Mutating a minibinder against peptidyl-tRNA hydrolase

The target is peptidyl-tRNA hydrolase from Saccharomycetaceae.

Target sequence: MQHFNANIPLLFGIATISLTTGYYLGQISPSLGRKDKIQEILQNCKEKATLEQQQYEEANSEENNNNHNDTNSSDLDEENTDSEEDEDIESLSLNDIPGEVRMALVIRQDLGMTKGKIAAQCCHAALACYRKIATDPKKVSYNPAMTQRWLMGGQAKITLKCPDKETMDELYAKAISLGVNASVIHDAGRTQIAAGSATVLGVGPAPKAVLDQITGELKLY

Starting binder: GPLYYESLTEDEYAFLLNLARQYRAEGVPDEEWYAEQLLDWAERKGYDGEDAVFVFFKVLLRNQ

In silico complex, binder last:
């Protein structure tokens, strides 16, 4: 029952009712706002995660960076394209070695790459090896005679299993020591800060006899 | 506090991964229900609720 006989009891009663009503409306309003907030959170989080996943997949695919075989192309790189891979070496003495000219594609087996990822990384390696010896007469690695032998012979490529990074590093050093150009392909990092894993080592093109000295112990992929 | 994909413990990752597998298996999941589970989990752990939902979707997308 209501007690409106004095201003103080009336004000206290009204204040109590108003607080109680406001509390219930606040409870209902926060509940309704919770659903709207949940939907907003869902939409924002899905959009952000999807965008990050697309950027991650684009970085891993590396399809369009022929002159910029960098990883996260638009948001990471400056214009440092092929400068980072300038382990270009003179190779003209290889032209005196007779026989078939091949390119070896040495594929890391310890990274859990899918078949599609391996195929894409091998394509990057093949293009990088070709550009290193075929396209720029100013590069010390330029070798048009070896390029022509490889092209005329059908552009032979051999895919090989590599067990770990340490083995790949040893094969790279061996290639350089024997005067054979090589290109290391990196996957995009899991973060924007870290460099990605070395995935495929391309070796040559070079005469089979020299490639066998570098990769002859590896099993075919 | 904040929650990052990279700082998940084994138990936290297992929880999120199990929830992501349920989400994927449902075909048309009740996303509000999953968000509520993640918000409640984040509150119990002292994590930011939006971080928990975001990290969940990262786990979901990274596992297929």
């Amino acid at each position: 029952m209501q007690h409106f006989n004095a201003n103080i009891p009336l004000l206290f009663g009204i204040a109590t009712i108003s607080l109680t009503t406001g509390y219930y409306l606040g409870q209902i309003s926060p509940s309704l706002g919770r659903k709207d907030k949940i939907q907003e959170i869902l939409q924002n989080c899905k959009e952000k995660a999807t965008l990050e996943q697309q950027q991650y997949e684009e970085a891993n695919s590396e399809e369009n960076n022929n002159n910029h075989n960098d990883t996260n192309s638009s948001d990471l790189d400056e214009e440092n394209t092929d400068s980072e891979e300038d382990e270009d070496i003179e190779s003209l003495s290889l032209n005196d070695i007779p026989g078939e000219v091949r390119m070896a594609l040495v594929i890391r087996q310890d990274l859990g790459m899918t078949k599609g990822k391996i195929a894409a990384q091998c394509c990057h390696a093949a293009l990088a090896c070709y550009r290193k010896i075929a396209t720029d007469p100013k590069k010390v690695s330029y070798n048009p005679a070896m390029t022509q032998r490889w092209l005329m012979g059908g552009q032979a490529k051999i895919t090989l299993k590599c067990p770990d990074k340490e083995t790949m590093d040893e094969l790279y050093a061996k290639a350089i020591s024997l005067g054979v150009n090589a290109s290391v392909i990196h996957d995009a990092g899991r973060t924007q800060i870290a460099a990605g894993s070395a995935t495929v080592l391309g070796v040559g093109p070079a005469p089979k006899a020299v490639l066998d000295q570098i990769t002859g112990e590896l099993k075919l992929y | 506090g904040p929650l990052y994909y990279e700082s998940l413990t084994e138990d936290e990752y297992a929880f999120l991964l199990n929830l992501a597998r349920q989400y994927r298996a449902e075909g048309v999941p009740d996303e509000e229900w999953y968000a509520e589970q993640l918000l409640d989990w984040a509150e119990r752990k002292g994590y930011d609720g939006e971080d928990a939902v975001f990290v969940f979707f990262k786990v979901l997308l990274r596992n297929q």

All structures and binding effects described here are computed predictions, not measurements.

Following E32N/E36D/D40A, the complex is predicted to be less stable than with the starting binder. In helix 2, binder E32 originally rests against target K35 and binder E36 against target I38, while binder D40 has no steady partner. Shorter side chains and less negative charge may suit this lysine-rich target helix poorly, but the candidate has no reliable pose to check that against.

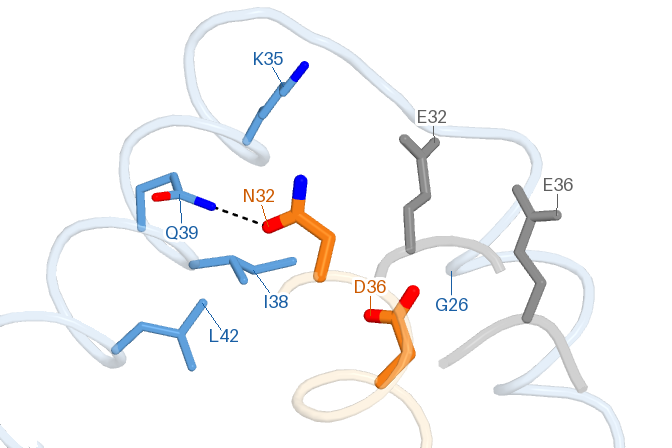
E32N/E36D near target K35, I38 and L42, with old side chains gray, new ones orange and target residues blue. Only one of the repeated predictions is pictured each time, with dashes for its possible hydrogen bonds; the text follows the consensus of the predictions, so the two can differ.

With V53H/F57Y, predicted binding comes out far weaker than for the starting binder, and no dependable pose emerges. In helix 3, binder V53 normally touches target I41 and C45, and binder F57 covers target L42, C45 and K46. Both mutations add polar groups to a largely hydrophobic patch, where burying them is probably costly.

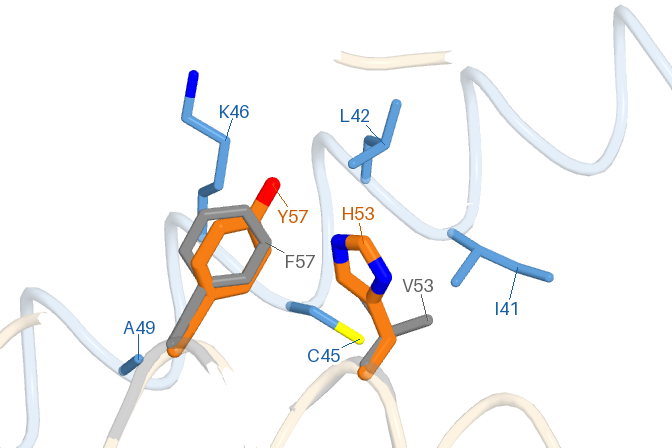
V53H/F57Y laid onto the earlier pose, beside target I41, L42, C45 and K46.

The next candidate, V53L/R62T, is expected to bind far more weakly than the starting binder, and its placement is uncertain. Leucine keeps position 53 hydrophobic but changes its shape against target I41 and C45. Threonine is likely too short for the hydrogen bond from binder R62 to target Q53. Either could be responsible.

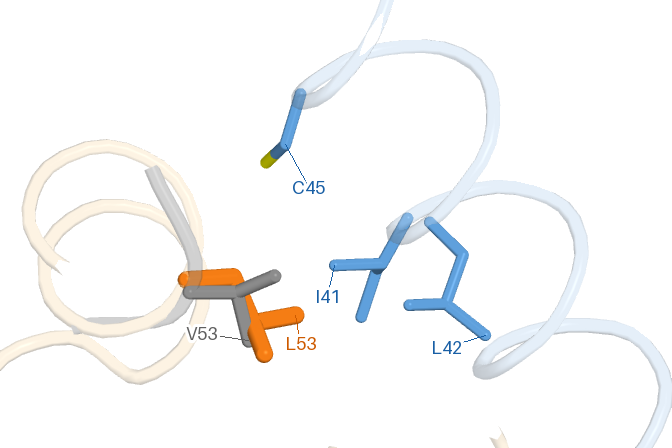
V53L laid onto the earlier pose, beside target I41, L42 and C45.

With Y13R/R44N included, the binder is predicted to outbind the starting one, and it becomes the best design so far. Binder position 13 has no steady contact before or after, whereas N44, in helix 2, meets target P163 where arginine had no partner. The pose shifts, bringing binder F15 in helix 1 against the target loop at D110, L111 and G112. That added surface plausibly outweighs losing the contacts of binder F57 with target C45 and binder R62 with target Q53.

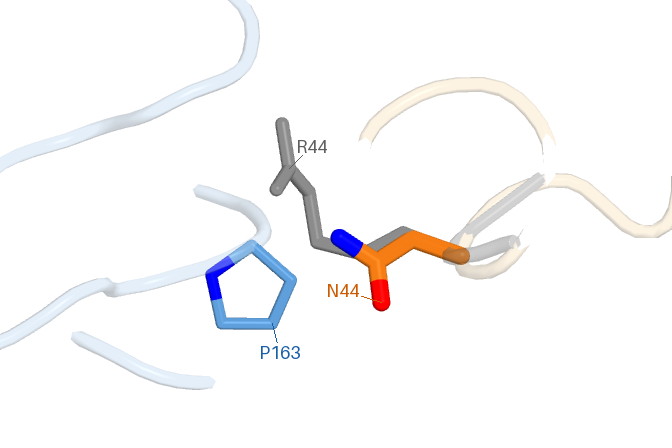
R44N beside target P163, with the old binder laid onto the new pose.

Following L17N/F54N/Q64Y, the modelled complex is less stable than that of the best design so far. Binder positions 17 and 64 have no steady contacts either way. Binder F54 spans target C45, K48 and A49, but the small, polar asparagine reaches only C45. Binder K58 also leaves target A49, though binder F57 regains target C45. Losing the ring's broad coverage is the likeliest cost.

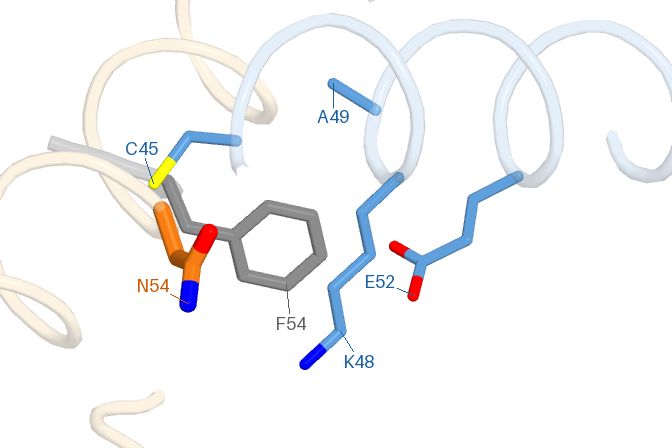
F54N beside target C45, K48, A49 and E52.

With F15L/A35D, computed binding comes out far weaker than for the best design so far, with no trustworthy pose. Leucine shrinks the binder side chain lying on target D110, L111 and G112. Aspartate puts a charge where binder A35, in helix 2, meets target L42, a poor chemical match.

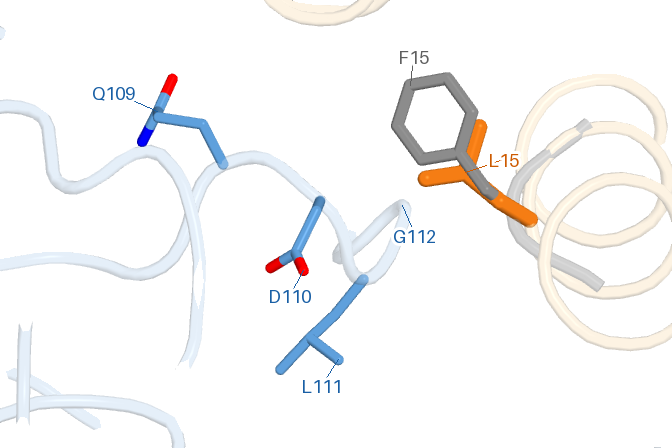
F15L laid onto the earlier pose, beside target D110, L111 and G112.

F15L/E50R is predicted to bind more weakly than the best design so far. Binder L15 keeps target D110 but loses L111 and G112, while R50 in helix 3 touches target I41 just as glutamate did. Binder Q22 moves its hydrogen bond from the backbone of target G112 to that of K115, and binder W33 gains one to target Y221. The loop seems to prefer a broad ring, and the milder drop suggests A35D added to the previous candidate's loss.

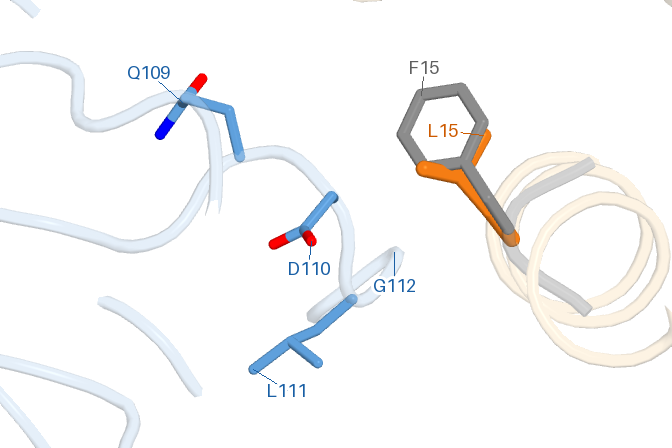
F15L beside target Q109, D110, L111 and G112.

Carrying A25E/V53I/K58V, the binder is expected to outperform the best design so far, so these mutations stay. Binder position 25 remains without a steady partner. Binder I53 keeps target C45 but gives up I41, and V58 meets target A49 as lysine did, now with a compact nonpolar side chain. Binder F57 regains target C45 and binder R62 its hydrogen bond to target Q53, while binder E31 loses its packing against target K46. Helix 3 may sit better, though no single mutation can take the credit.

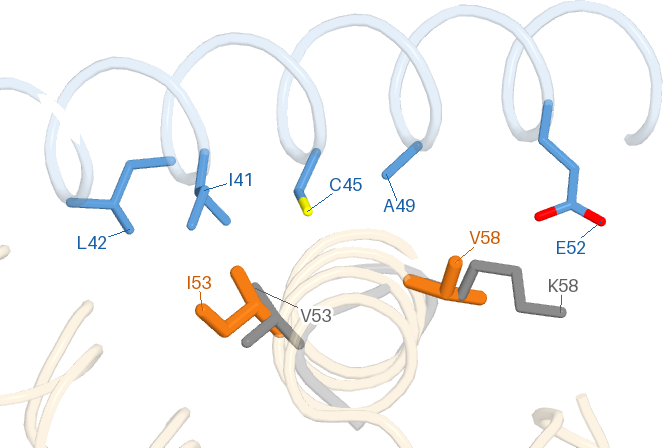
V53I/K58V beside target I41, C45, A49 and E52.

Following A35S/E36P/F54Y, the predicted complex is far less stable than that of the best design so far, and the pose is unresolved. Serine adds a hydroxyl facing target L42, and tyrosine adds one to the ring lying across target C45, K48, A49 and E52. Proline cannot form the salt bridge that binder E36 makes with target R34, and it may also distort helix 2.

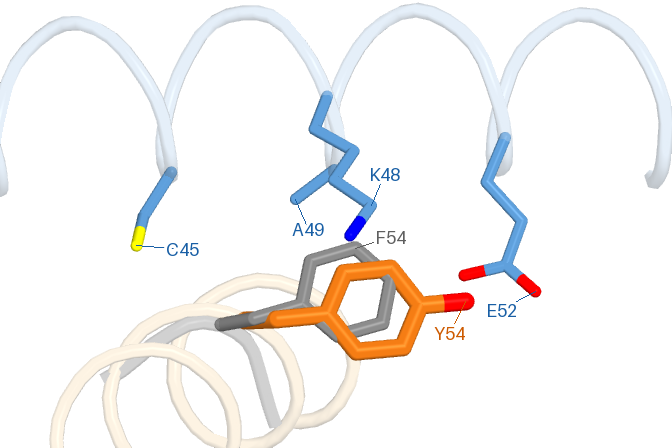
F54Y laid onto the earlier pose, beside target C45, K48, A49 and E52.

With E43R/L61Y, modelled binding comes out weaker than for the best design so far. Binder Y61, in helix 3, keeps leucine's contacts with target A49 and Q53 and adds T50, and binder V58 picks up target E52. However, reversing the charge at binder position 43 in helix 2 removes a salt bridge to target K219. The extra packing apparently fails to compensate.

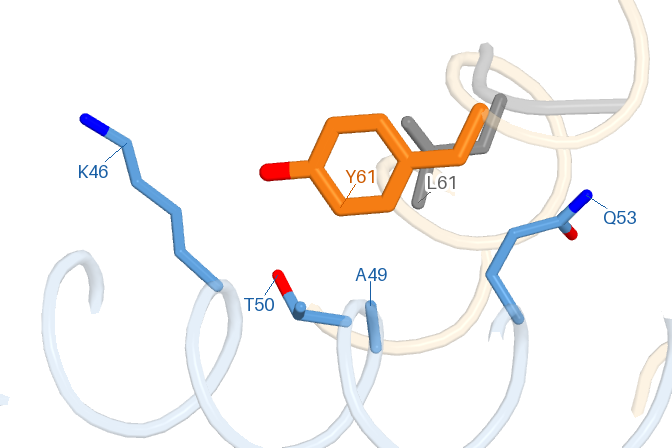
L61Y beside target A49, T50 and Q53.

E32R/E36D/V58I is expected to bind far more weakly than the best design so far, and it cannot be placed reliably. Arginine puts a positive charge where binder E32 meets target K35, so repulsion is a reasonable suspect. Aspartate also shortens the binder's reach toward target R34, and isoleucine adds bulk against target A49.

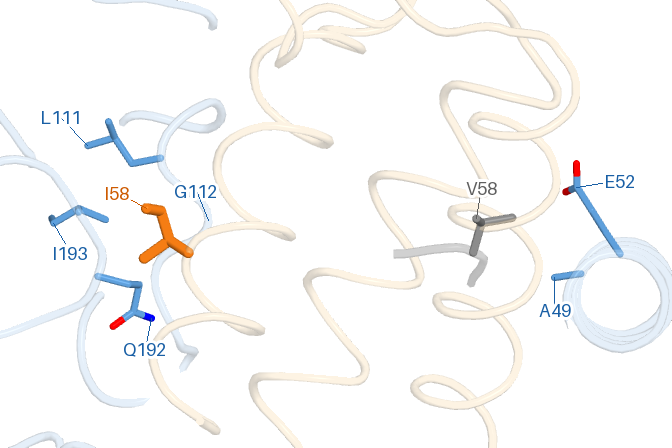
V58I laid onto the earlier pose, with target A49, E52, L111 and G112 drawn.

With F15K/Q22F in place, the binder is predicted to fall far short of the best design so far, without a dependable pose. Lysine replaces the flat ring on target D110, L111 and G112 with a flexible, charged chain. Binder Q22, in helix 1, touches target T114 and hydrogen-bonds to the backbone of G112. Phenylalanine cannot make that bond and may crowd the loop.

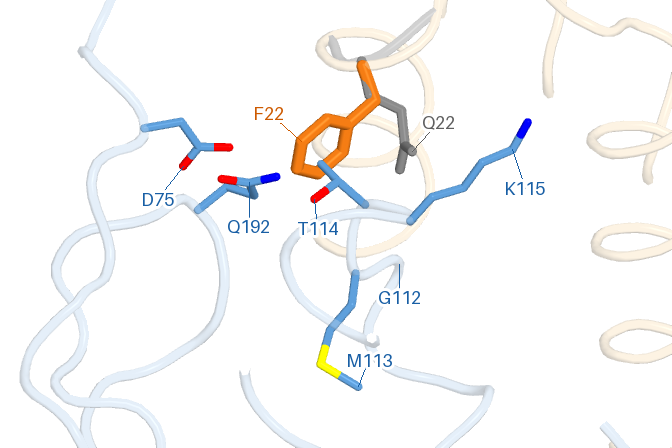
Q22F laid onto the earlier pose, beside target G112, M113, T114 and K115.

Following N18E/E32V/W33Y, the computed complex is far less stable than that of the best design so far. Binder N18, in helix 1, hydrogen-bonds to the backbone of target L111 and touches G112 and Q192. Glutamate, which lacks asparagine's side-chain donor, finds no steady partner. Binder position 32 moves from target K35 to I38, and position 33 leaves target K115 and only grazes Q2. In the shifted pose, binder E31 regains target K46 but binder F15 comes off the loop, so a lost grip on that loop is the likely problem.

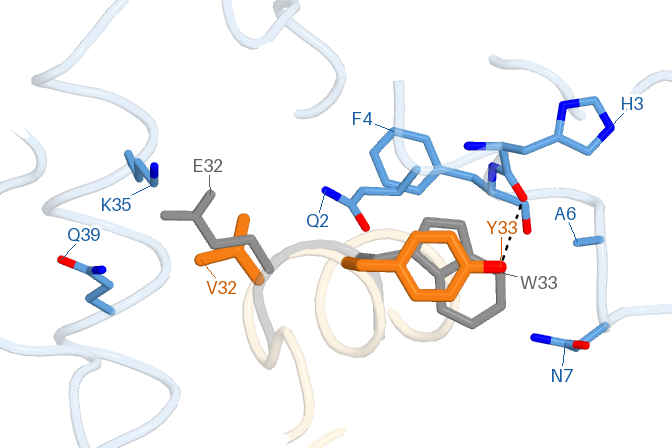
E32V/W33Y with target Q2, K35 and Q39, the old binder laid onto the new pose.

With R21N/F57N, predicted binding comes out far weaker than for the best design so far. Binder position 21, in helix 1, switches its hydrogen bond from target Q192 to T71. Binder N57 keeps target C45 and K46 but misses L42, and binder W41 loses target D110. New contacts from binder Q22, L61 and R62 to target K115, T50 and Q53, respectively, apparently cannot offset this. Uncovering the leucine is a plausible cause.

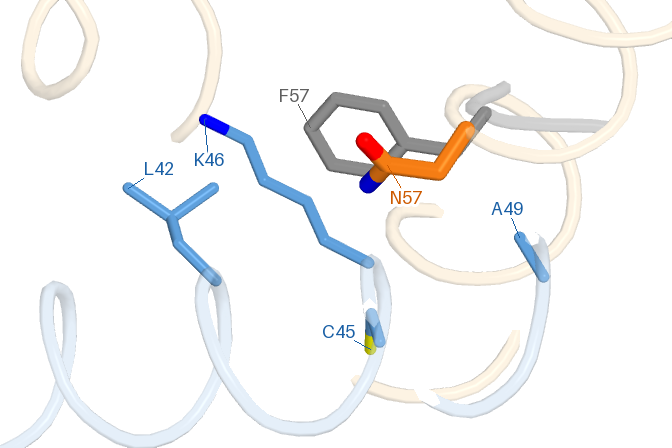
F57N beside target L42, C45, K46 and A49.

Q22A/E36D is predicted to bind more strongly than the best design so far and is carried forward. Binder A22 gives up the hydrogen bond to target G112 but still touches T114, and binder D36 keeps the salt bridge to target R34. Binder D30 now reaches target K115, and binder W33 reaches target T114, perhaps because alanine lets the loop come closer. Since E36D is tolerated here, its companion mutations look more suspect in the earlier candidates.

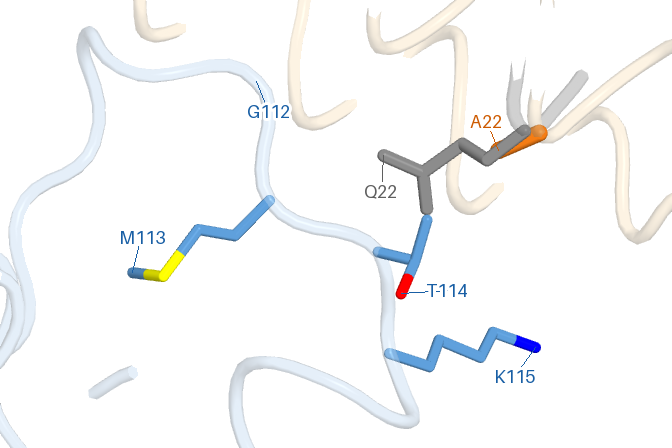
Q22A beside target G112, M113, T114 and K115.

With E6I/N18V/I53V included, the binder is expected to fall far behind the best design so far, and it adopts a different pose. Binder position 6, in a loop, loses target L11, and V18 loses both target G112 and the hydrogen bond to the backbone of L111. Binder V53 touches target I41 as well as C45. Valine served there in earlier designs, so the other mutations seem likelier causes.

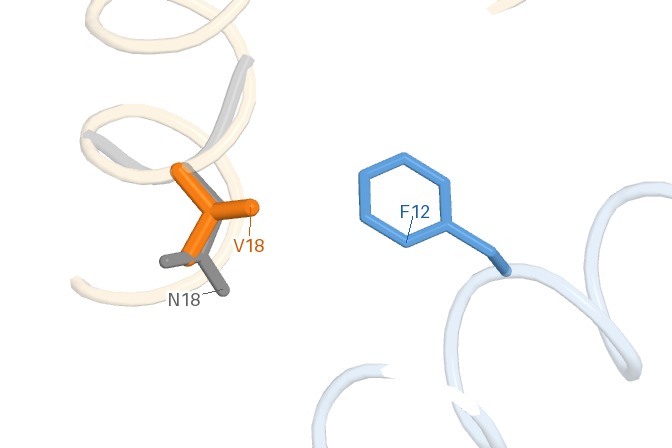
N18V with target F12, the old binder laid onto the new pose.

The best design overall carries Y13R/Q22A/A25E/E36D/R44N/V53I/K58V. It has a confidently modelled interface and is predicted to bind far better than the starting binder.

Final binder: GPLYYESLTEDERAFLLNLARAYREEGVPDEEWYADQLLDWAENKGYDGEDAIFVFFVVLLRNQ

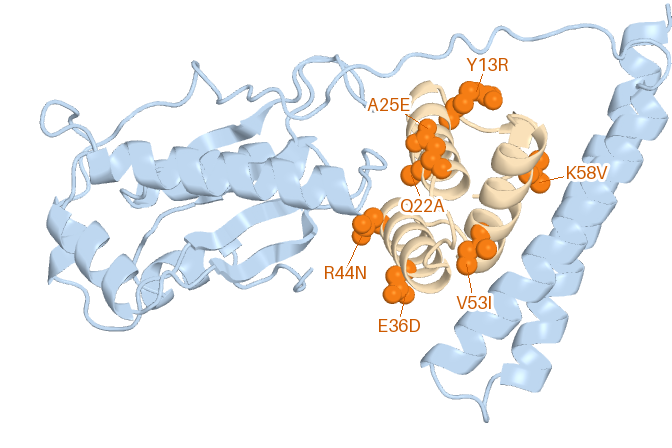
The whole final complex, with the target pale blue, the binder pale orange and side chains that differ from the start as orange spheres.

Since mutations always come in groups, the preferences at single positions are inferences. Along the target helix around L42, C45 and A49, the predictions favor nonpolar binder residues: phenylalanines at 54 and 57, a small A35, isoleucine or valine at 53, and V58 and L61. Binder R62 adds a hydrogen bond to target Q53 at the edge.

At the target loop from D110 to K115, they favor binder F15 for coverage, N18 for its hydrogen bond to the backbone, and a small A22 with W33 against target T114. Binder N44 adds a contact with target P163. Around these patches they favor acidic residues, with binder D30, E31, D36, D40 and E43 pairing with target K115, K46, R34, K161 and K219, respectively, and binder E32 lying against target K35.

The predictions argue against polar groups in the hydrophobic patch, positive charges facing the target's lysines, proline within helix 2, bulk at binder position 22, and replacing binder F15 or N18.